# Nanobody design review: a DNA circulation N-terminal domain-containing protein

The binder, a nanobody, covered a surface of this DNA circulation N-terminal domain-containing protein made of a partly hydrophobic helical face, a neighbouring strand and a loop carrying charged residues. All structures and effects on binding were computed, so they are plausible estimates rather than measurements.

Target sequence: MDKLKYKTFVWPHNPTVYKEEYLREPQYYKGDDGEYYFDAMGDEKLTITGTGAFFGDDAFTQFKKLAKLFQETTPGNLEHPVWGIRYCYLTGLEMTQEPKDNYVSYRFTFTGAQTNGVVPR

Starting nanobody: QVQLVESGGGLVQPGGSLRLSCAASRSIDNAIYLGWYRQAPGKERESVASHQLKRPPKYADSVKGRFTISRDNAKNTVYLQMNSLKPEDTAVYYCTTFLFDDPGPSWGQGTQVTVSS

Co-folded model of the target and the binder:
């Protein structure tokens, strides 16, 4: 399978832009001397963004399927044909242009549902 | 499919204001997309303002701070408040909606806005 999938939705054509971003922020405390000292690394945050379009007679039907998933409040598997599976919430969805006949330009955002490394028992 | 009727266009001097209205024939409470786009003669149409799902409104850079999209769900109406109008805002302005209950988006007939001395 060479197509992106989230829960029950399979992209008819993969997004033209797909980006995974993994961030941790160092945390510091201010000592009595006024200097800052490393305290800890924050939890990892995963944000996945992508853009693309749907074409043809079913373009708006495909976008509506994603819009229905966006209304869900539960996480699910985002399955990428190259980078593997991420457990994510669909946290952003928009049309990036005004609607046109047989064409939907879109952007999505997924937010990781778990911290990296440790799987709960 | 929802029907849309636009109103409020006209001739206005630079620096003036207009408020466009887009009356929908059905509820817009559950809209995927509400928006305004415009097309000037000899130019490609461009998105002006949109309000999608539960996201904040989005605006073209050329109109940020001057235009405001809003909605009145009780009246099934979408608005575009246009302030500090410039000659380059001259265009036909179109309302569009995409409701979950419709198979696709609907468009209004357009309303002419002309900004000139």
């Amino acid at each position: 399978m060479d197509k992106l999938k989230y829960k029950t939705f399979v992209w008819p054509h993969n997004p033209t832009v797909y980006k995974e971003e993994y961030l941790r922020e160092p945390q510091y405390y201010k000592g009595d001397d006024g200097e800052y000292y490393f305290d800890a690394m924050g939890d990892e945050k995963l944000t996945i963004t992508g853009t693309g379009a749907f074409f043809g007679d079913d373009a708006f039907t495909q976008f509506k399927k994603l819009a229905k998933l966006f209304q869900e409040t539960t996480p699910g598997n985002l399955e990428h044909p190259v980078w593997g599976i991420r457990y994510c919430y669909l946290t952003g969805l928009e049309m990036t242009q005004e609607p046109k006949d047989n064409y939907v330009s879109y952007r999505f955002t997924f937010t990781g549902a778990q911290t990296n490394g440790v799987v709960p028992r | 499919q929802v029907q849309l009727v636009e109103s409020g266009g006209g001739l206005v001097q630079p620096g003036g204001s207009l408020r466009l209205s887009c009356a929908a024939s059905r509820s817009i409470d559950n809209a995927i997309y509400l928006g305004w786009y415009r097309q000037a003669p000899g130019k490609e149409r461009e998105s002006v303002a949109s309000h999608q799902l539960k996201r904040p409104p989005k605006y073209a850079d050329s109109v940020k701070g001057r235009f405001t999209i809003s909605r009145d769900n009780a009246k099934n109406t979408v608005y575009l408040q246009m302030n500090s109008l410039k000659p380059e805002d001259t265009a036909v302005y179109y309302c569009t909606t995409f409701l979950f209950d419709d198979p696709g988006p609907s468009w209004g007939q357009g309303t002419q806005v002309t900004v000139s001395s």

Numbering is sequential along each chain, not by an antibody scheme. The target's helical face ran from Phe60 to Gln71, the strand from Leu93 to Met95, and the loop from Gln97 to Asp101. Every substitution was made in the binder, on the running best.

## Design 1

This design combined p.Ile32Pro, p.Leu53Phe and p.Thr96Leu. Ile32 in CDR1 had rested on target Phe63 and Lys64, Leu53 in CDR2 had met target Phe70, and Thr96 in CDR3 had grazed target Pro99. Predicted affinity stood far below that of the starting design.

Phe53 reached target Ala67, Phe70 and Leu93, and Leu96 met target Pro99, which binder Trp107 released. Pro32 only brushed the helix, so lost packing there may have outweighed the gains.

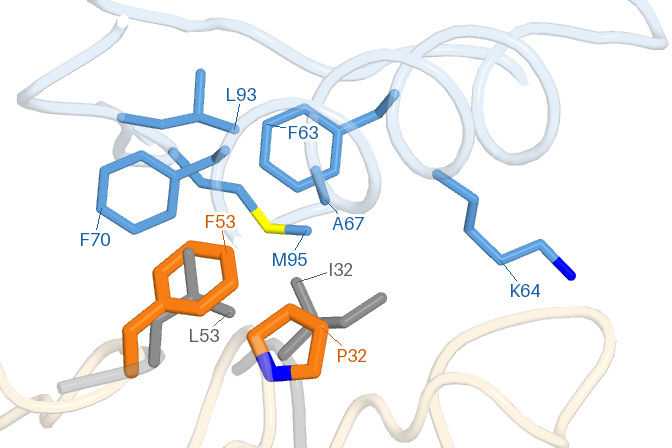
Substitutions p.Leu53Phe and p.Ile32Pro near target Phe63, Ala67 and Phe70, with old side chains gray, new ones orange and target residues blue. These views use one predicted model apiece and draw its polar contacts as dashes; the discussion ignores those that don't recur across predictions.

## Design 2

Next came p.Ile32Gln, p.Phe98Leu and p.Pro103Ala. Ile32 had contacted the helix, Phe98 in CDR3 had lain against target Phe60, Lys64 and Met95, and Pro103 had skimmed the helix. Introduced into the binder, the substitutions severely compromised modelled affinity. No reliable pose emerged; making one hydrophobic contact polar while shrinking another probably cost buried surface.

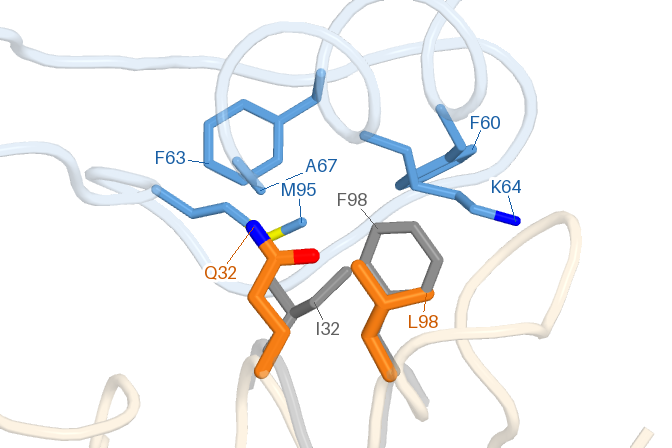
Substitutions p.Phe98Leu and p.Ile32Gln laid onto the earlier pose, beside target Phe60, Phe63 and Met95.

## Design 3

Here p.Tyr33Phe accompanied p.Gln52Arg. Tyr33 in CDR1 had touched target Met95 and Pro99, while Gln52 in CDR2 had lain along target Glu94 and Met95, hydrogen bonding to the latter's backbone. The mutant looked like a large step backward in the prediction. Its placement was uncertain, and either the missing hydroxyl or the longer, charged arginine could have been responsible.

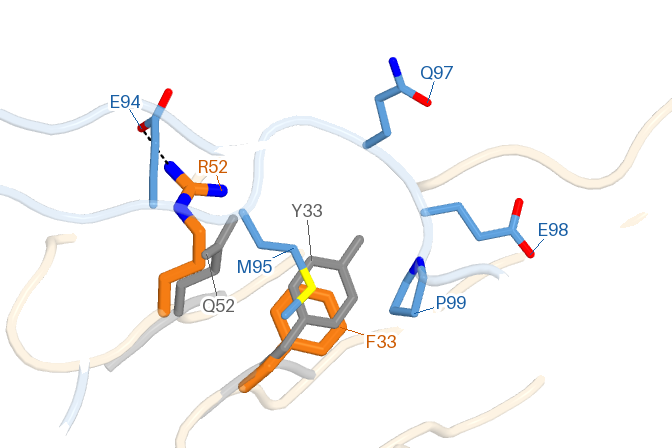
Substitutions p.Gln52Arg and p.Tyr33Phe beside target Glu94, Met95 and Pro99.

## Design 4

This design paired p.Tyr33Phe with p.Pro105Ala. Both old residues had contacted target Pro99, and Pro105 in CDR3 had also met target Phe60. The pair yielded a binder predicted to grip far less firmly than the running best. The model found no convincing arrangement. Suspicion again fell on the tyrosine hydroxyl, although alanine may also have loosened CDR3.

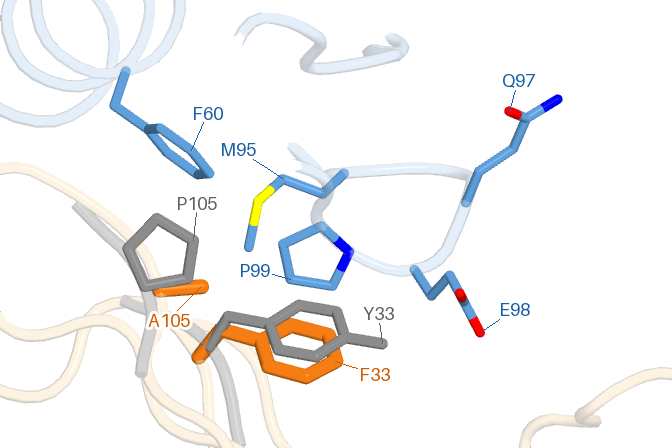
Substitutions p.Tyr33Phe and p.Pro105Ala with target Phe60, Met95 and Pro99.

## Design 5

The substitutions were p.Ile32Phe, p.Arg55Gly and p.Phe100Leu. Ile32 had touched target Phe63 and Lys64, Arg55 in CDR2 had formed a salt bridge with target Glu94, and Phe100 in CDR3 had covered target Ala67, Lys68 and Gln71. The variant was expected to bind more strongly than the running best, and replaced it.

Phe32 spanned target Phe63, Ala67, Leu93 and Met95. Gly55 gave up the salt bridge, while Leu100 kept only target Ala67 and a backbone hydrogen bond to target Lys64. An aromatic ring bridging the hydrophobic surface between helix and strand was the likeliest benefit, though it was not tested alone.

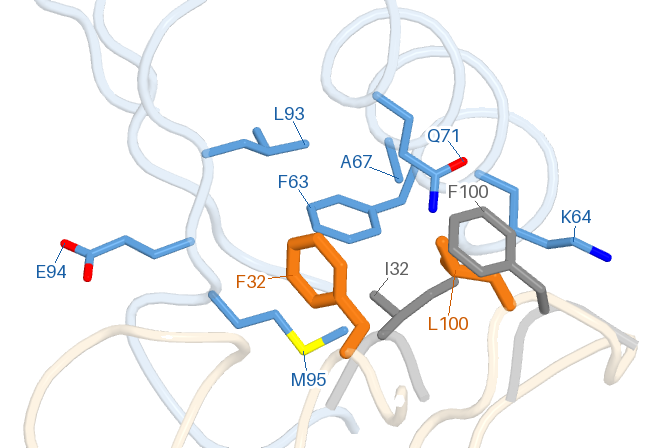
Substitutions p.Ile32Phe and p.Phe100Leu among target Phe63, Ala67, Leu93 and Met95.

## Design 6

This design introduced p.Phe32Pro, p.Lys58Thr and p.Pro103Arg. Phe32 had bridged helix and strand, Lys58 in CDR2 had paired with target Glu94, and Pro103 had grazed target Phe60 and Lys64. Computed affinity stood far below that of the running best. No pose was trustworthy, but removing both the ring and a salt bridge offered a plausible explanation.

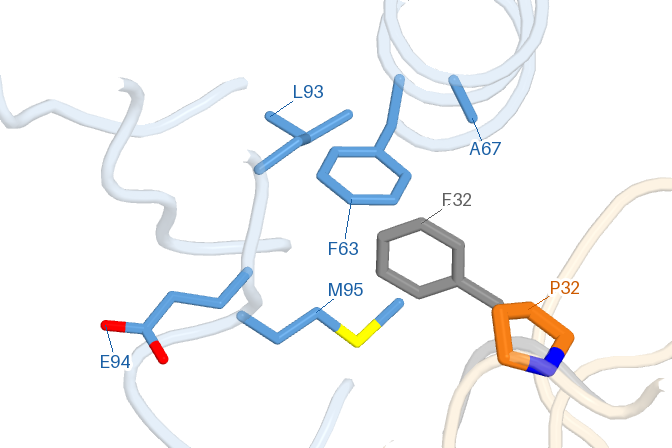
Substitution p.Phe32Pro laid onto the earlier pose, facing target Phe63, Ala67, Leu93 and Met95.

## Design 7

CDR3 received p.Leu100Pro and p.Pro105Ser. Leu100 had engaged target Lys64 and Ala67, and Pro105 target Phe60 and Pro99. Together the substitutions gave a greatly reduced predicted affinity.

The binder shifted. Pro100 met target Ala67, Lys68 and Gln71 without the backbone hydrogen bond, Ser105 made no lasting contact, and binder Lys58 lost its salt bridge. Relocating a proline probably reshaped CDR3, at a cost that new hydrogen bonds to the target loop did not repay.

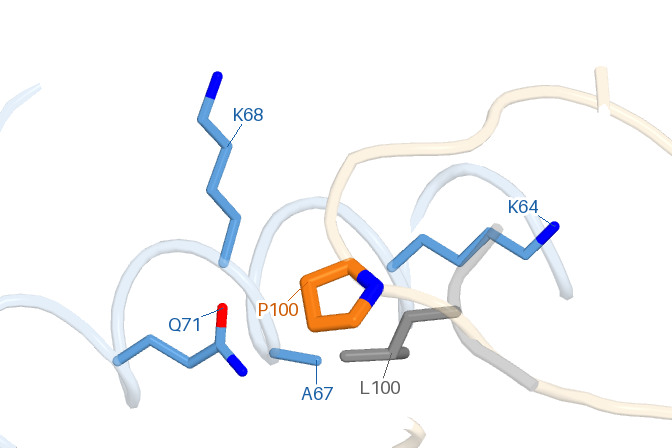
Substitution p.Leu100Pro against target Lys64, Ala67, Lys68 and Gln71.

## Design 8

In CDR1, p.Phe32Trp and p.Tyr33Lys replaced the bridging ring and a tyrosine that by then touched target Met95, Glu98 and Pro99. In the model, this mutant looked like a major setback. It could not be placed with confidence. Lysine might have complemented target Glu98, but probably could not reproduce the tyrosine's flat packing surface, and tryptophan added bulk.

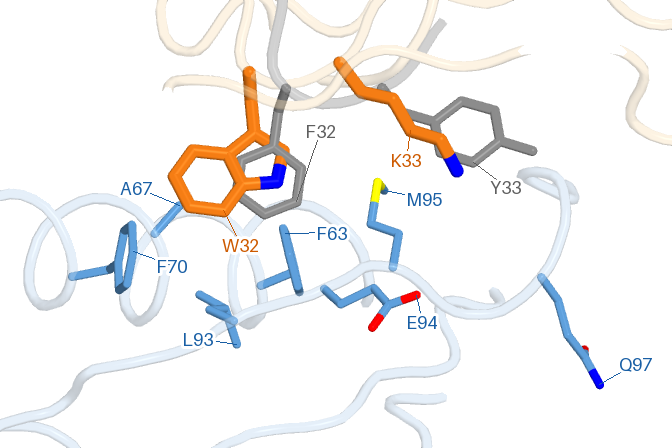
Substitutions p.Phe32Trp and p.Tyr33Lys near target Phe63, Phe70, Met95 and Gln97.

## Design 9

Substitutions p.Tyr33Ser and p.Pro105Lys altered two residues that had rested on target Pro99, the second also on target Phe60. They yielded a binder expected to hold the target much less firmly than the running best. The pose was unresolved. Presumably neither a small serine nor a charged lysine could supply the nonpolar contact of the original rings.

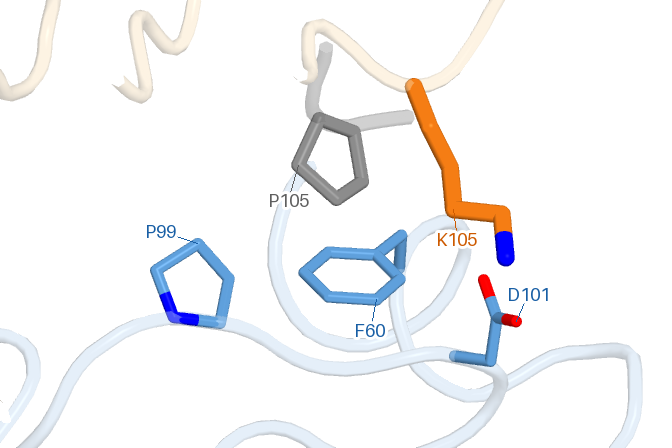
Substitution p.Pro105Lys laid onto the earlier pose, with target Phe60, Pro99 and Asp101.

## Design 10

With p.Phe32Leu and p.Tyr33Phe, the CDR1 pair spanning the target's helix, strand and loop changed again. The variant was predicted to show far weaker binding than the running best.

Leu32 kept target Phe63 and Ala67 but no longer reached the strand, and Phe33 kept target Met95 but lost the loop. Hydrophobicity alone therefore seemed insufficient: reach at position 32, the hydroxyl at 33, or both appeared to matter.

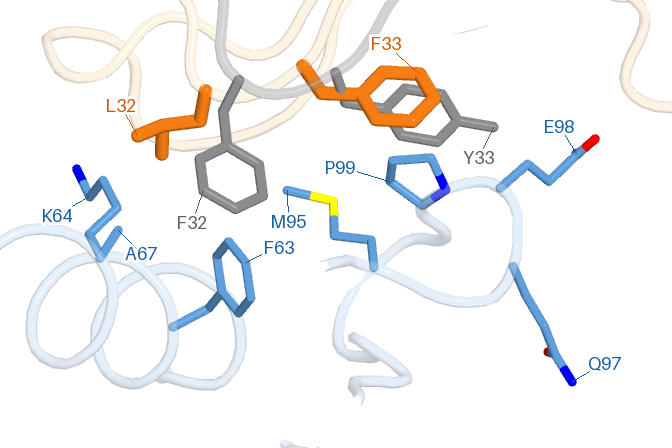
Substitutions p.Phe32Leu and p.Tyr33Phe beside target Phe63, Ala67, Met95 and Pro99.

## Design 11

CDR2 received p.Leu53Phe and p.Pro57Asp. Leu53 had touched target Phe70, whereas Pro57 had no consistent partner. Predicted affinity stood above that of the running best, and both substitutions were carried forward.

Phe53 covered target Phe70 and Gln71, Asp57 stayed off the target, and binder Phe32 lost target Met95. Broader aromatic packing on the helix was a reasonable explanation, though Asp57 could have acted indirectly. This suggested that the loss in design 1, which also contained Phe53, came from its other substitutions.

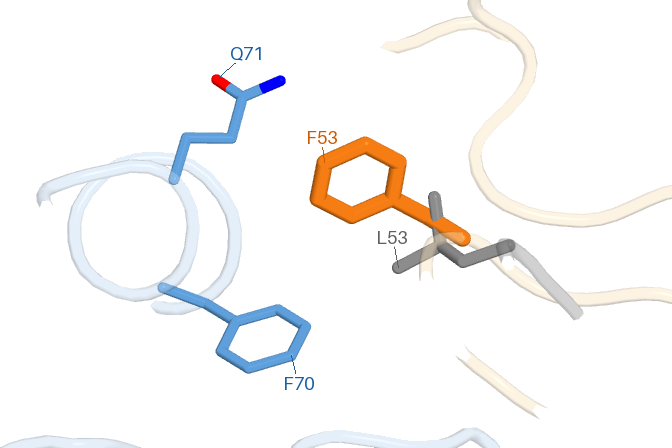
Substitution p.Leu53Phe next to target Phe70 and Gln71.

## Design 12

This design made p.Pro103Glu and p.Gly104Pro in CDR3. Both old residues had brushed target Phe60, and Pro103 also target Lys64. Introduced together, they sharply lowered modelled affinity.

Glu103 only grazed target Lys64 and Pro104 had no stable contact, while binder Tyr33 and Ser47 lost their hold on target Glu98. Replacing a flexible glycine with proline may have strained CDR3 and disturbed these distant contacts.

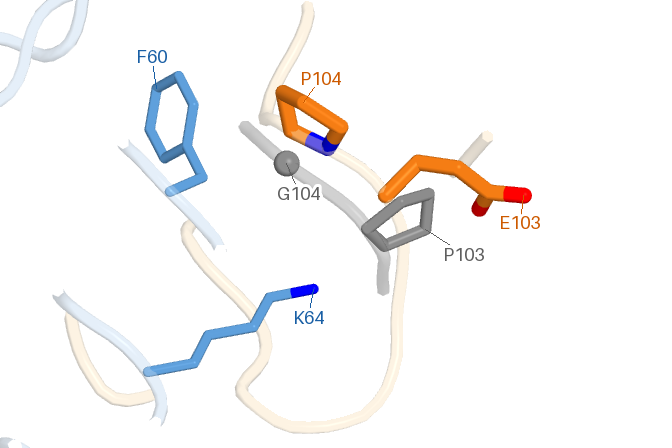
Substitutions p.Pro103Glu and p.Gly104Pro near target Phe60 and Lys64.

## Design 13

Substitutions p.Asp29Ser in CDR1 and p.Leu99Pro in CDR3 changed residues with no persistent target contact. By prediction, the mutant looked like a wash, and it was not kept. Neither new residue engaged the target. Binder Leu100 gained packing on target Lys64, and binder Trp107 a hydrogen bond to the backbone of target Pro99, without evident benefit.

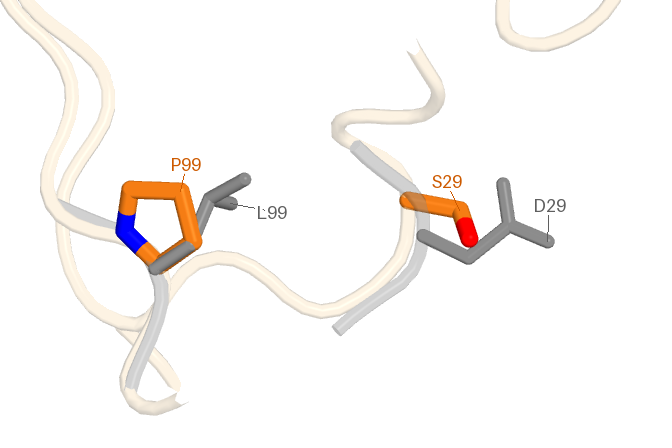
Substitutions p.Asp29Ser and p.Leu99Pro, with no target residue near enough to draw.

## Design 14

Here p.Leu99Pro joined p.Pro103Glu and p.Gly104Pro, at positions that had at most skimmed the helix. The combination yielded a binder computed to grip more firmly, and it became the running best.

Glu103 formed a backbone hydrogen bond to target Lys64 as binder Asp102 lost one, and both new prolines brushed that lysine. Binder Phe32 gained target Glu94 and Met95, although binder Leu100 and Pro105 shed some packing. Since p.Leu99Pro was the only difference from design 12, yet seemed neutral in design 13, the substitutions probably cooperated to set the shape of CDR3.

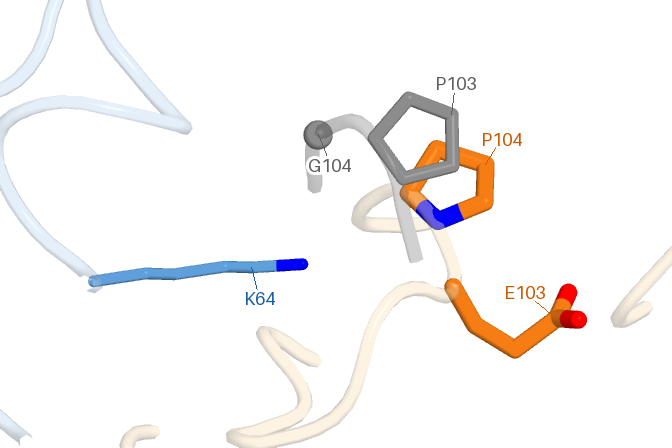
Substitutions p.Pro103Glu and p.Gly104Pro by target Lys64, with the old binder laid onto the new pose.

## Design 15

This design carried p.Gln52Val and p.Thr96Lys. Gln52 had hydrogen bonded to the backbone of target Met95, and Thr96 had sat against target Pro99. Much weaker binding than the running best was expected. No dependable pose was found. Valine's side chain cannot form that bond, and a long, charged lysine may have crowded the target loop.

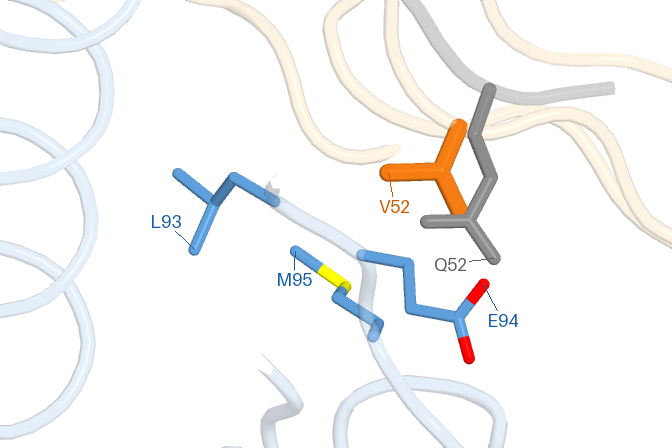
Substitution p.Gln52Val laid onto the earlier pose, along target Leu93, Glu94 and Met95.

## Design 16

Substitutions p.Phe32Trp and p.Gln52His changed two residues that had contacted target Glu94 and Met95, with Phe32 also covering target Phe63, Ala67 and Leu93. Modelled affinity stood below that of the running best.

His52 preserved the hydrogen bond but lost packing on target Met95. Trp32 reached target Phe70, which binder Phe53 and Lys54 no longer touched, so the larger ring may have displaced its neighbours.

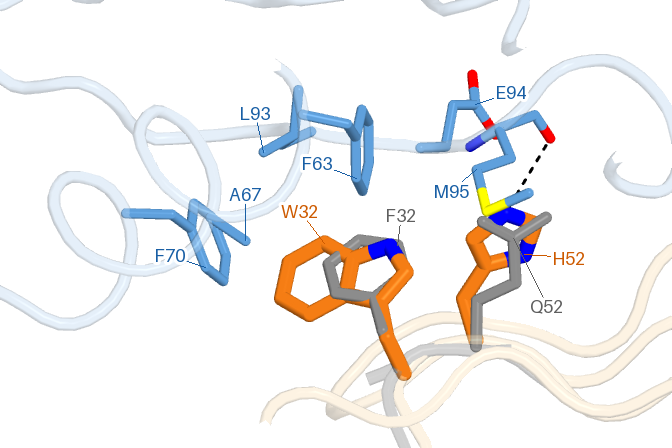
Substitutions p.Phe32Trp and p.Gln52His among target Phe63, Phe70, Glu94 and Met95.

## Design 17

CDR3 received p.Asp101Ser, p.Glu103Asp and p.Pro105Glu. Binder Asp101 and Glu103 had made backbone hydrogen bonds to target Lys64, and Pro105 had rested on target Phe60. The substitutions left predicted affinity badly compromised. The pose was too uncertain to interpret, but a carboxylate would probably suit that aromatic contact poorly, and losing proline may have relaxed the backbone.

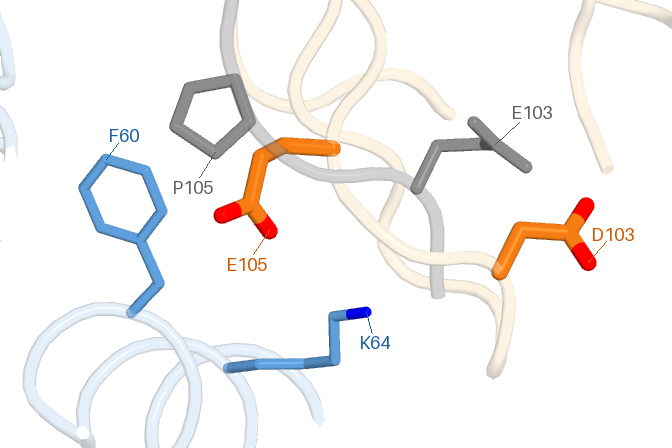
Substitutions p.Pro105Glu and p.Glu103Asp near target Phe60 and Lys64.

## The overall best

Design 14 was the overall best, with predicted binding far stronger than at the start. It carried p.Ile32Phe, p.Leu53Phe, p.Arg55Gly, p.Pro57Asp, p.Leu99Pro, p.Phe100Leu, p.Pro103Glu and p.Gly104Pro, and its interface was modelled with confidence.

Final sequence: QVQLVESGGGLVQPGGSLRLSCAASRSIDNAFYLGWYRQAPGKERESVASHQFKGPDKYADSVKGRFTISRDNAKNTVYLQMNSLKPEDTAVYYCTTFPLDDEPPSWGQGTQVTVSS

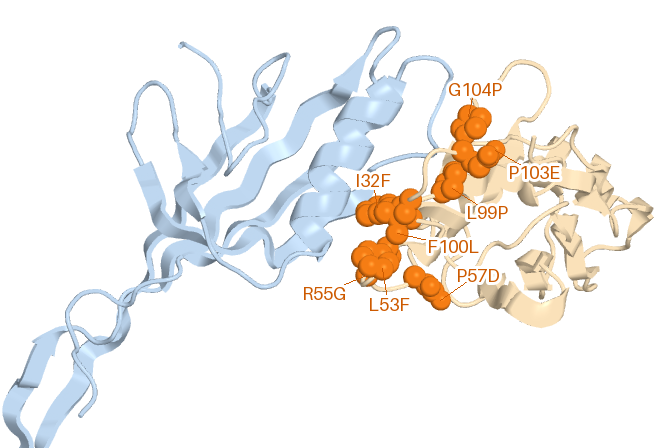
The final complex, with the target pale blue, the binder pale orange and side chains that differ from the start as orange spheres.

## What this target wanted

The predictions favored aromatic coverage of the target's helix and strand: binder Phe32 between them, Phe53 on target Phe70, and Phe98 on target Phe60, Phe63 and Met95. Binder Tyr33 extended that cover to the loop, and Pro105 rested on target Phe60.

The favored polar contacts joined binder Gln52 to the backbone of target Met95, Lys58 to target Glu94, and framework Arg45 and Ser47 to target Glu98. CDR3 did best presenting its backbone to target Lys64, with binder Pro99, Glu103 and Pro104 adopted together.

The predictions disfavored designs with smaller, polar or bulkier replacements for binder Phe32, and every design that replaced Tyr33, Gln52 or Pro105. Those substitutions always came with others, so the preference at each position remained an inference.